The target is Unc-60 from Rhabditida.

Target sequence: MLRCRLSTSGVLVNPDVQSTFMKLSEGKKEFRYIIFKIEDREVVVESAVTQEDLGISGDDYEDSSKAAFEKFVADLKARTDGYSDCRYAVFDFKFTCSRVGAGASKMDKIVFLQLCPDGASIKKKMVYASSASAIKASLGTGKILQFQVSDESEMSHKELLSKLTEKYADN

Starting minibinder sequence: SEEEEEEEEELRMNKRILRKALVEIKAKVKKYLRKHGMSHLEGKVDKIFDKMMKRVKSLNQKELDKIFQILIIIHDAIQ

The predicted pose of the binder on its target:
């Protein structure tokens, strides 16, 4: 069992955070995304969603990747009452990337999202900012790509795909 | 290295939040002072927050987190 990690803000990280994340990141990769929140000075799992829960068919590395991401963004919007609160989340971003000498490669990259919208209180923004390192340490920070976003326009599938392709494509 | 790049990006993002917090909390503190007949202290508040704003660029993560704690305490105290 992993030790709860205390952040500078006095916020603890529930052990379920890492154990649930491992079901997204390792083995069967049961979950497609997980939403976390800070509740009663503790980071907890708010929602863990499987690929089956999304009800999407098709190639996960093509058009259905966009559909999955759009459902994830819609879920964040609903849970935050239209972006009036903060959240952390992870999403298993599946895409195809052309690499020199290798052709098209299927890639899975875990995106860590810190949602800090302008509509959230400044106290919430500070608490989430000062607790982010603690939750990332509980997740194991190796290959997680972090994005901090303040509105829906920064959570476009096209924008994230472009950033991931730029970072992982051969030059 | 990738770890150094990630740490620099995280620090940059947190500094952005700190700058927003300094602006907003400074305004709230000054509003609190005016409401309680202490408007003569607004200039001192300006100096303190403006000095901290100039320091944001040079902060490390530990210093930044401590400042967040202080600002949270201030925010709660003036509610």
């Amino acid at each position: 069992m992993l030790r709860c990690r205390l952040s500078t803000s006095g916020v603890l990280v529930n052990p379920d955070v890492q154990s649930t994340f491992m079901k997204l990141s390792e083995g069967k990769k049961e979950f497609r995304y997980i939403i976390f929140k800070i509740e009663d000075r503790e980071v907890v799992v708010e929602s863990a969603v499987t690929q089956e829960d999304l009800g999407i068919s098709g190639d996960d590395y093509e058009d259905s990747s966009k559909a999955a991401f759009e459902k994830f963004v819609a879920d964040l919007k609903a849970r935050t009452d239209g972006y009036s609160d903060c959240r952390y989340a992870v999403f298993d971003f599946k895409f195809t990337c052309s690499r020199v000498g290798a052709g098209a490669s299927k890639m899975d990259k875990i995106v860590f999202l810190q949602l800090c919208p302008d509509g959230a209180s400044i106290k919430k923004k500070m608490v989430y900012a000062s607790s982010a390192s603690a939750i990332k340490a509980s997740l194991g920070t190796g290959k997680i790509l972090q994005f901090q976003v303040s509105d829906e326009s920064e959570m476009s599938h096209k924008e994230l795909l472009s950033k991931l392709t730029e970072k992982y494509a051969d030059n | 290295s990738e770890e150094e790049e990630e740490e620099e990006e995280e620090l940059r993002m947190n500094k952005r939040i700190l700058r927003k917090a300094l602006v907003e909390i400074k305004a709230k503190v000054k509003k609190y002072l005016r409401k309680h007949g202490m408007s003569h202290l607004e200039g001192k508040v300006d100096k303190i927050f403006d000095k901290m704003m100039k320091r944001v660029k040079s902060l490390n993560q530990k210093e930044l987190d401590k400042i967040f704690q202080i600002l949270i305490i201030i925010h709660d105290a003036i509610q």

All structures and binding outcomes described here come from computation, and none from experiment.

## Variant 1

The change p.Ile72Trp scores level with the starting design, which remains the parent. In binder helix 3, Ile72 rests against target Met126 and Val127. The larger indole keeps both and reaches target Ser9 and Ser130. Contacts also appear elsewhere, including a salt bridge from binder Glu2 to target Lys143, yet the broader interface brings no predicted benefit.

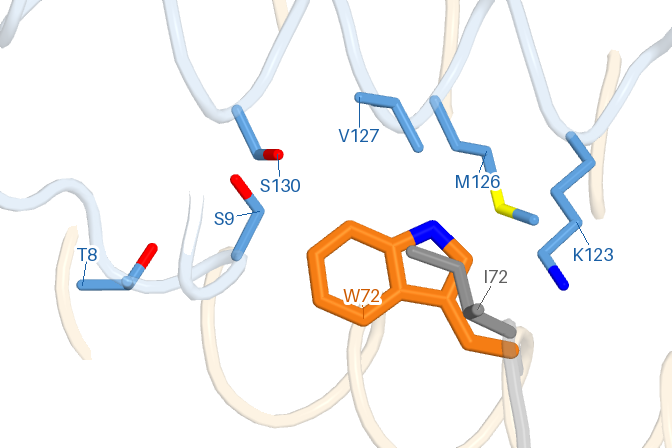
The p.Ile72Trp site, with the old side chain gray, the new one orange and target residues, including Ser9, Met126, Val127 and Ser130, blue. The close-ups each come from a single predicted structure, whose polar contacts are dashed; the text follows the consensus of the predictions, so the two can differ.

## Variant 2

With p.Glu6Lys, predicted affinity is essentially unchanged, and the parent is kept. Reversing this charge in binder helix 1 removes a salt bridge to target Lys167, and the lysine finds no lasting partner. The bridge appears dispensable, as solvent-exposed ion pairs often are.

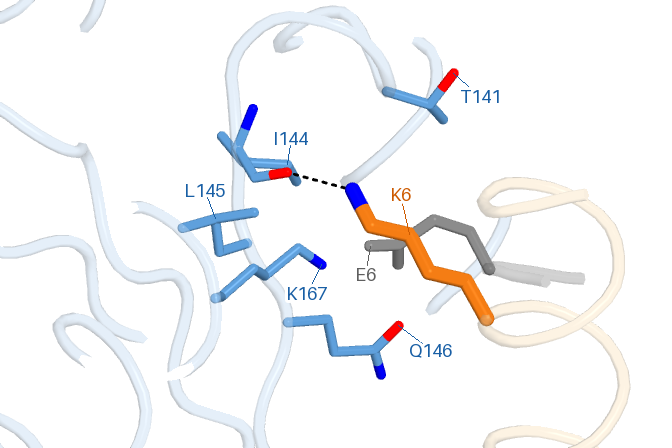
The p.Glu6Lys site with target Leu145, Gln146 and Lys167.

## Variant 3

The change p.Ala21Leu is expected to reduce affinity sharply and is discarded. Ala21, in binder helix 1, sits against target Ile122 and Met126, whereas leucine meets Lys125 and Met126. Binder Phe68 and Leu71 both lose target Met126, and binder Ile17 loses target Lys125. New hydrogen bonds to target Gln148 and Ser150 do not compensate. The extra bulk probably wedges neighboring binder residues away from the target helix.

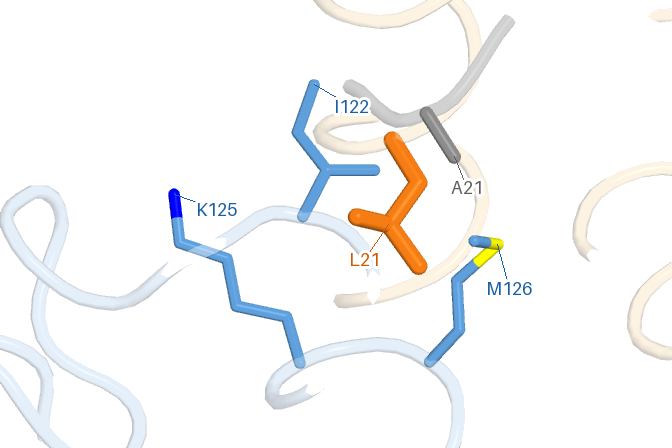
The p.Ala21Leu site with target Ile122, Lys125 and Met126.

## Variant 4

The pair p.Lys20Tyr + p.Glu24Met is comparable to the parent by the score and is not adopted. In binder helix 1, position 20 trades a salt bridge with target Asp118 for packing against Ile122, while position 24 loses its own contact with that isoleucine. Gains and losses may cancel, but neither change is tested alone.

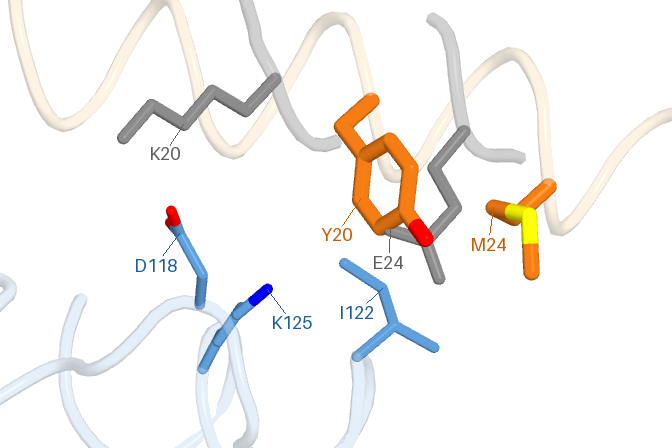
The p.Lys20Tyr + p.Glu24Met sites with target Asp118, Ile122 and Lys125.

## Variant 5

Introducing p.Leu71Val makes little difference to expected affinity, so the parent stands. Both side chains contact target Met126 from binder helix 3, suggesting that the shorter hydrophobic group suffices.

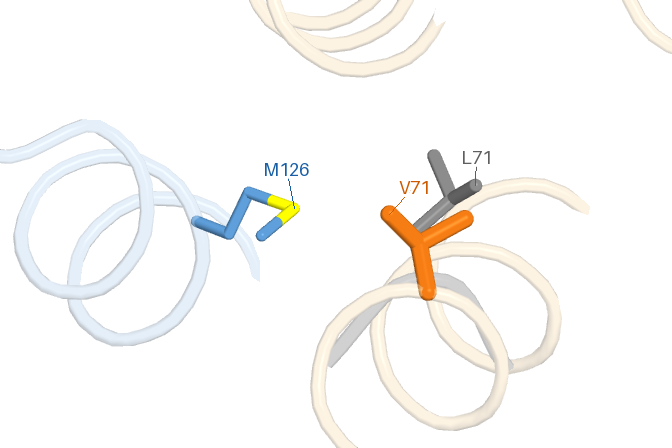
The p.Leu71Val site with target Met126.

## Variant 6

The score is indifferent to p.His75Asp, which is not retained. His75, in binder helix 3, lies against target Lys123, while aspartate only grazes Ile122 and Lys123. Placing an acid near the lysine yields no new salt bridge, and the histidine's packing seems to matter little.

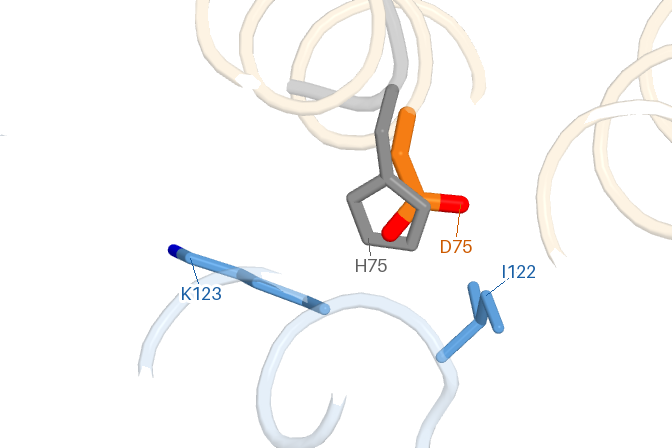
The p.His75Asp site with target Ile122 and Lys123.

## Variant 7

Together, p.Met13Gln + p.Glu42Leu are expected to enhance affinity, and this variant becomes the parent. Met13, in binder helix 1, packs against target Gln148. Glutamine preserves that contact, and its amide adds a hydrogen bond to the Gln148 backbone. Position 42, in binder helix 2, has no persistent target contact before or after. The hydrogen bond is a plausible explanation, although the effects of the two changes cannot be separated.

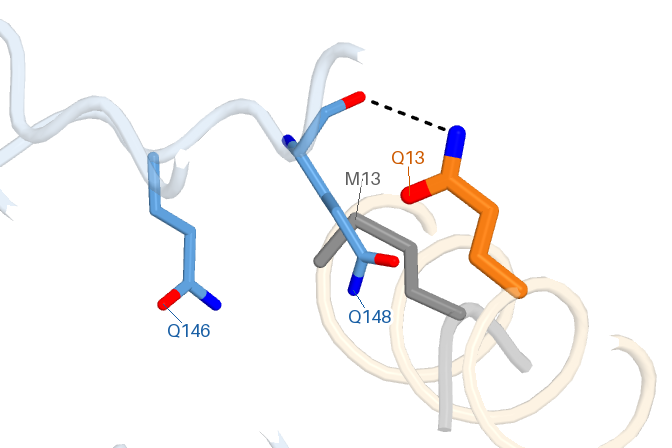
The p.Met13Gln site with target Gln146 and Gln148.

## Variant 8

The combination p.Glu2Tyr + p.Ala21Ile is far inferior to the new parent by the score and is dropped. In binder helix 1, Tyr2 contacts target Lys167 as the glutamate does. Position 21 shifts from target Ile122 and Met126 to Lys125 and Met126. Despite gains that include a salt bridge from binder Glu24 to target Lys125, binder Ile17, Asp65 and Leu71 lose target Lys125, Ser130 and Met126, respectively. The resemblance to p.Ala21Leu suggests crowding at position 21, without excluding a cost from Tyr2.

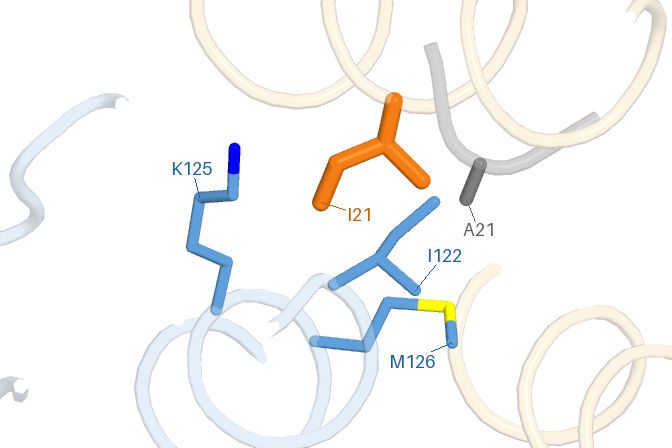
The p.Ala21Ile site with target Ile122, Lys125 and Met126.

## Variant 9

For p.Lys66Glu, no appreciable shift in affinity is predicted, and the parent is kept. Lys66, in binder helix 3, has no stable target partner, and glutamate merely brushes target Thr8. Charge seems unimportant at this peripheral site.

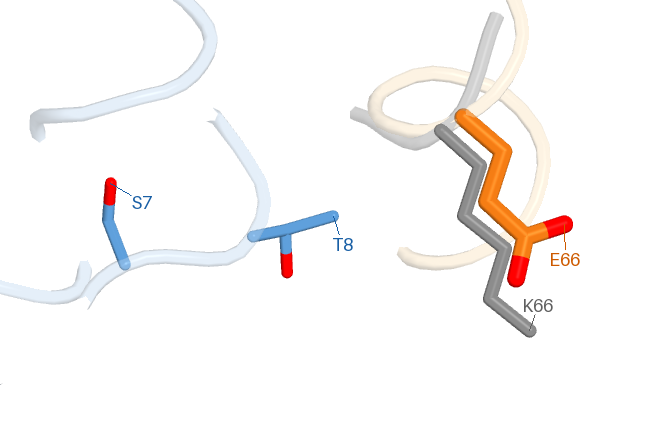
The p.Lys66Glu site with target Ser7 and Thr8.

## Variant 10

The p.Glu7Ile variant roughly matches the parent's score and is set aside. Neither residue at this position in binder helix 1 engages the target consistently, so the added hydrophobic surface presumably goes unused.

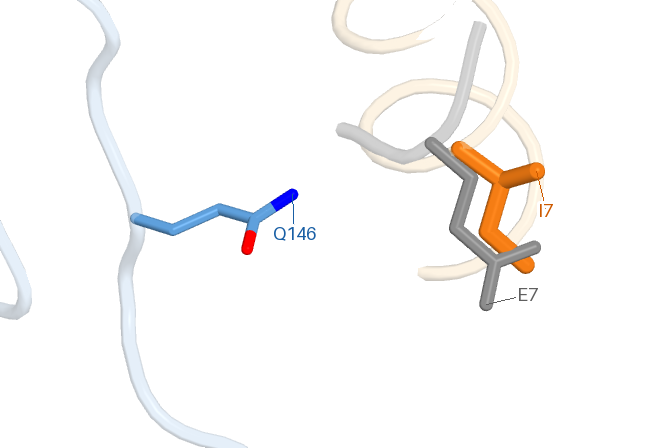
The p.Glu7Ile site with target Gln146.

## Variant 11

Expected affinity holds steady with p.Gln69His, and the parent stays. Gln69, in binder helix 3, contacts target Thr8 and Ser9. Histidine keeps both and hydrogen-bonds to the Thr8 backbone. A bond so near the target's N terminus may be worth little if that segment is mobile.

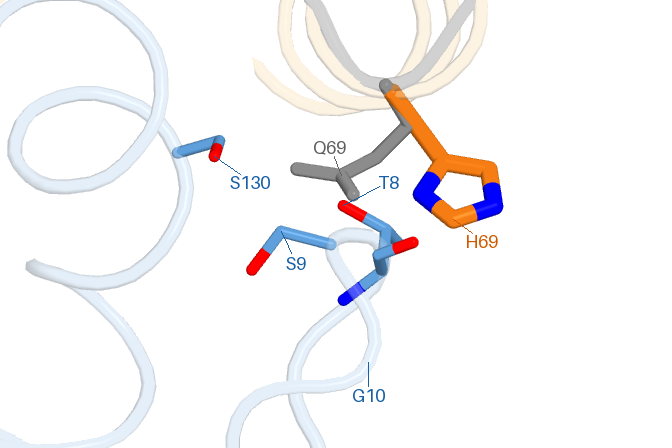
The p.Gln69His site with target Thr8 and Ser9.

## Variant 12

The change p.Gln13Phe is superior by the score and is carried forward, alongside Leu42, in the new parent. Binder position 13 gives up its hydrogen bond to the target Gln148 backbone, but the ring spreads across target Cys116, Gln148, Val149 and Ser150. Nearby, binder Asn14 switches its hydrogen bond from target Gln148 to Gln114 and gains contact with Ala129, while binder Glu10 settles against target Gln148. Broad aromatic packing over the target strand and adjoining loops, with these adjustments, appears to outweigh the lost bond.

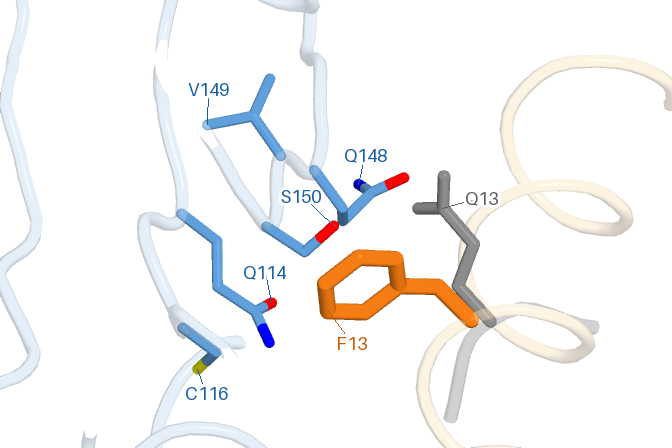
The p.Gln13Phe site with target Cys116, Gln148, Val149 and Ser150.

## Variant 13

Adding p.Glu3Trp is neutral by the score, leaving the parent in place. Glutamate and tryptophan both lie against target Lys143 from the start of binder helix 1, and the larger side chain finds no further partner.

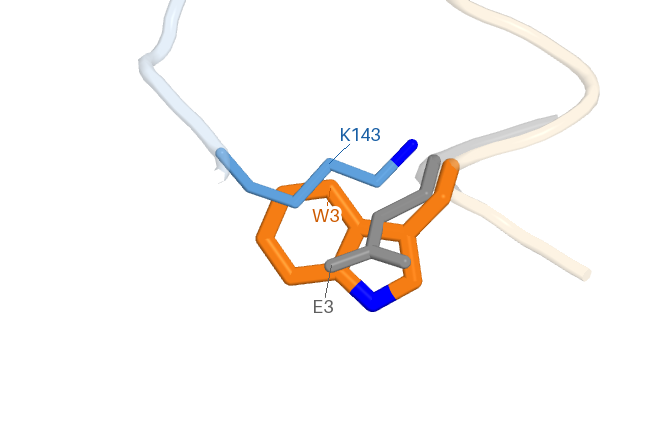
The p.Glu3Trp site with target Lys143.

## Variant 14

The pair p.Ala21Trp + p.Gln69Tyr is expected to reduce affinity greatly and is rejected. In the parent, binder Ala21 fits against target Ile122 and Met126, and binder Gln69 only skims target Ser9. The variant cannot be placed reliably on the target, so its contacts offer no explanation. Overfilling position 21 would agree with the leucine and isoleucine results, although Tyr69 may contribute.

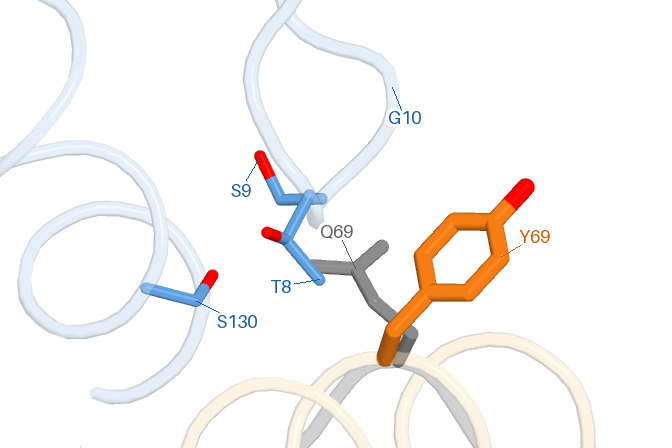
The p.Gln69Tyr site with target Thr8, Ser9 and Ser130.

## Variant 15

With p.Asn14Tyr + p.Gln69Asn, the score stays near the parent's, and neither change is kept. In binder helix 1, Tyr14 preserves the asparagine's hydrogen bond to target Gln114 and its contact with Ala129, and adds packing against Gln114. Binder Glu10 also gains a hydrogen bond to that glutamine, while binder Asn69 makes only glancing contact with target Ser9 and Ser130. Tyrosine may largely duplicate what asparagine already does.

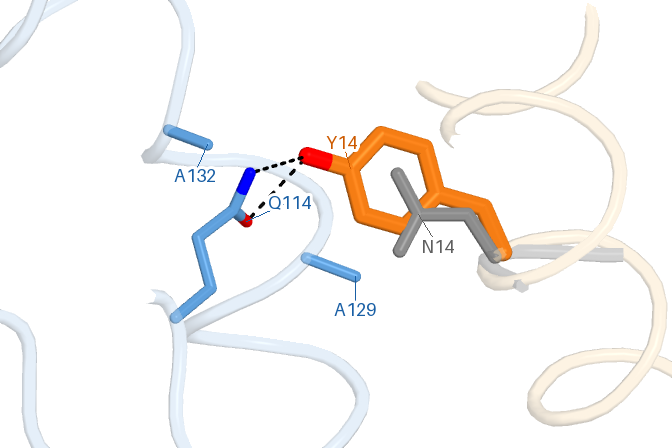
The p.Asn14Tyr site with target Gln114, Ala129 and Ala132.

## Variant 16

The change p.Asn14Trp leaves predicted affinity about the same and is not adopted. Binder position 14 loses its hydrogen bond to target Gln114, and the indole lies against Gln114, Cys116 and Ala129. Binder Glu10 now bonds to target Gln114, but binder Glu3 and Asp65 lose target Lys143 and Ser130, respectively. The site seems to accommodate a large ring without net gain.

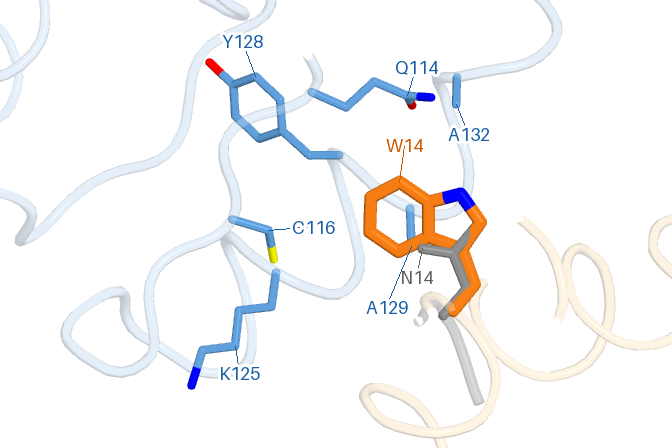
The p.Asn14Trp site with target Gln114, Cys116 and Ala129.

## Final design

The best design is variant 12, which differs from the start by p.Met13Phe + p.Glu42Leu. It is far superior to the starting design by the score, and its interface is predicted with confidence.

Final sequence: SEEEEEEEEELRFNKRILRKALVEIKAKVKKYLRKHGMSHLLGKVDKIFDKMMKRVKSLNQKELDKIFQILIIIHDAIQ

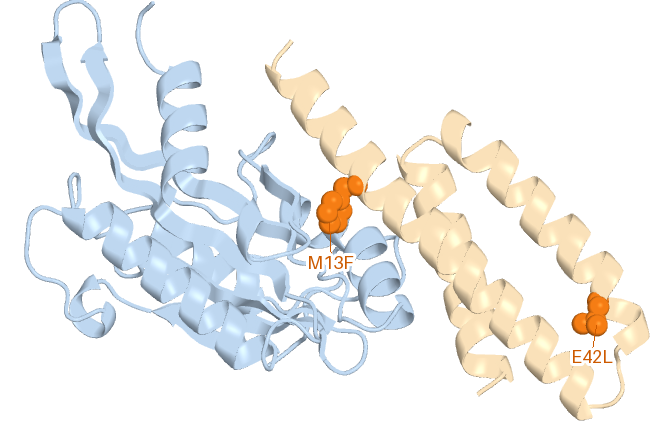
The whole final complex, with the target pale blue, the binder pale orange and side chains that differ from the start as orange spheres.

## What the target wants from a binder

The predictions favor a hydrophobic cluster from binder helices 1 and 3 around target Met126, formed by Ile17, Ala21, Ile25, Phe68, Leu71 and Ile72. Valine is tolerated at 71 and tryptophan at 72, but position 21 is best kept small: every variant with a bulkier residue there is expected to lose much affinity. At binder position 13, the preference is for phenylalanine covering target Cys116 and Gln148 to Ser150, while neighboring position 14 accepts asparagine or a large aromatic residue. Binder Leu42 is retained, though its own contribution is unknown.

Around this core, the modelled salt bridges pair binder Glu6, Glu10, Lys20 and Asp76 with target Lys167, Lys136, Asp118 and Lys123, respectively. Variants lacking the Glu6 or Lys20 bridge score about the same, and the other two bridges are untested. Changes at peripheral binder positions 3, 7, 66 and 69 bring no predicted gain. Overall, the predictions favor aromatic packing at position 13 and an intact cluster around target Met126, with added bulk at binder position 21 the main thing to avoid.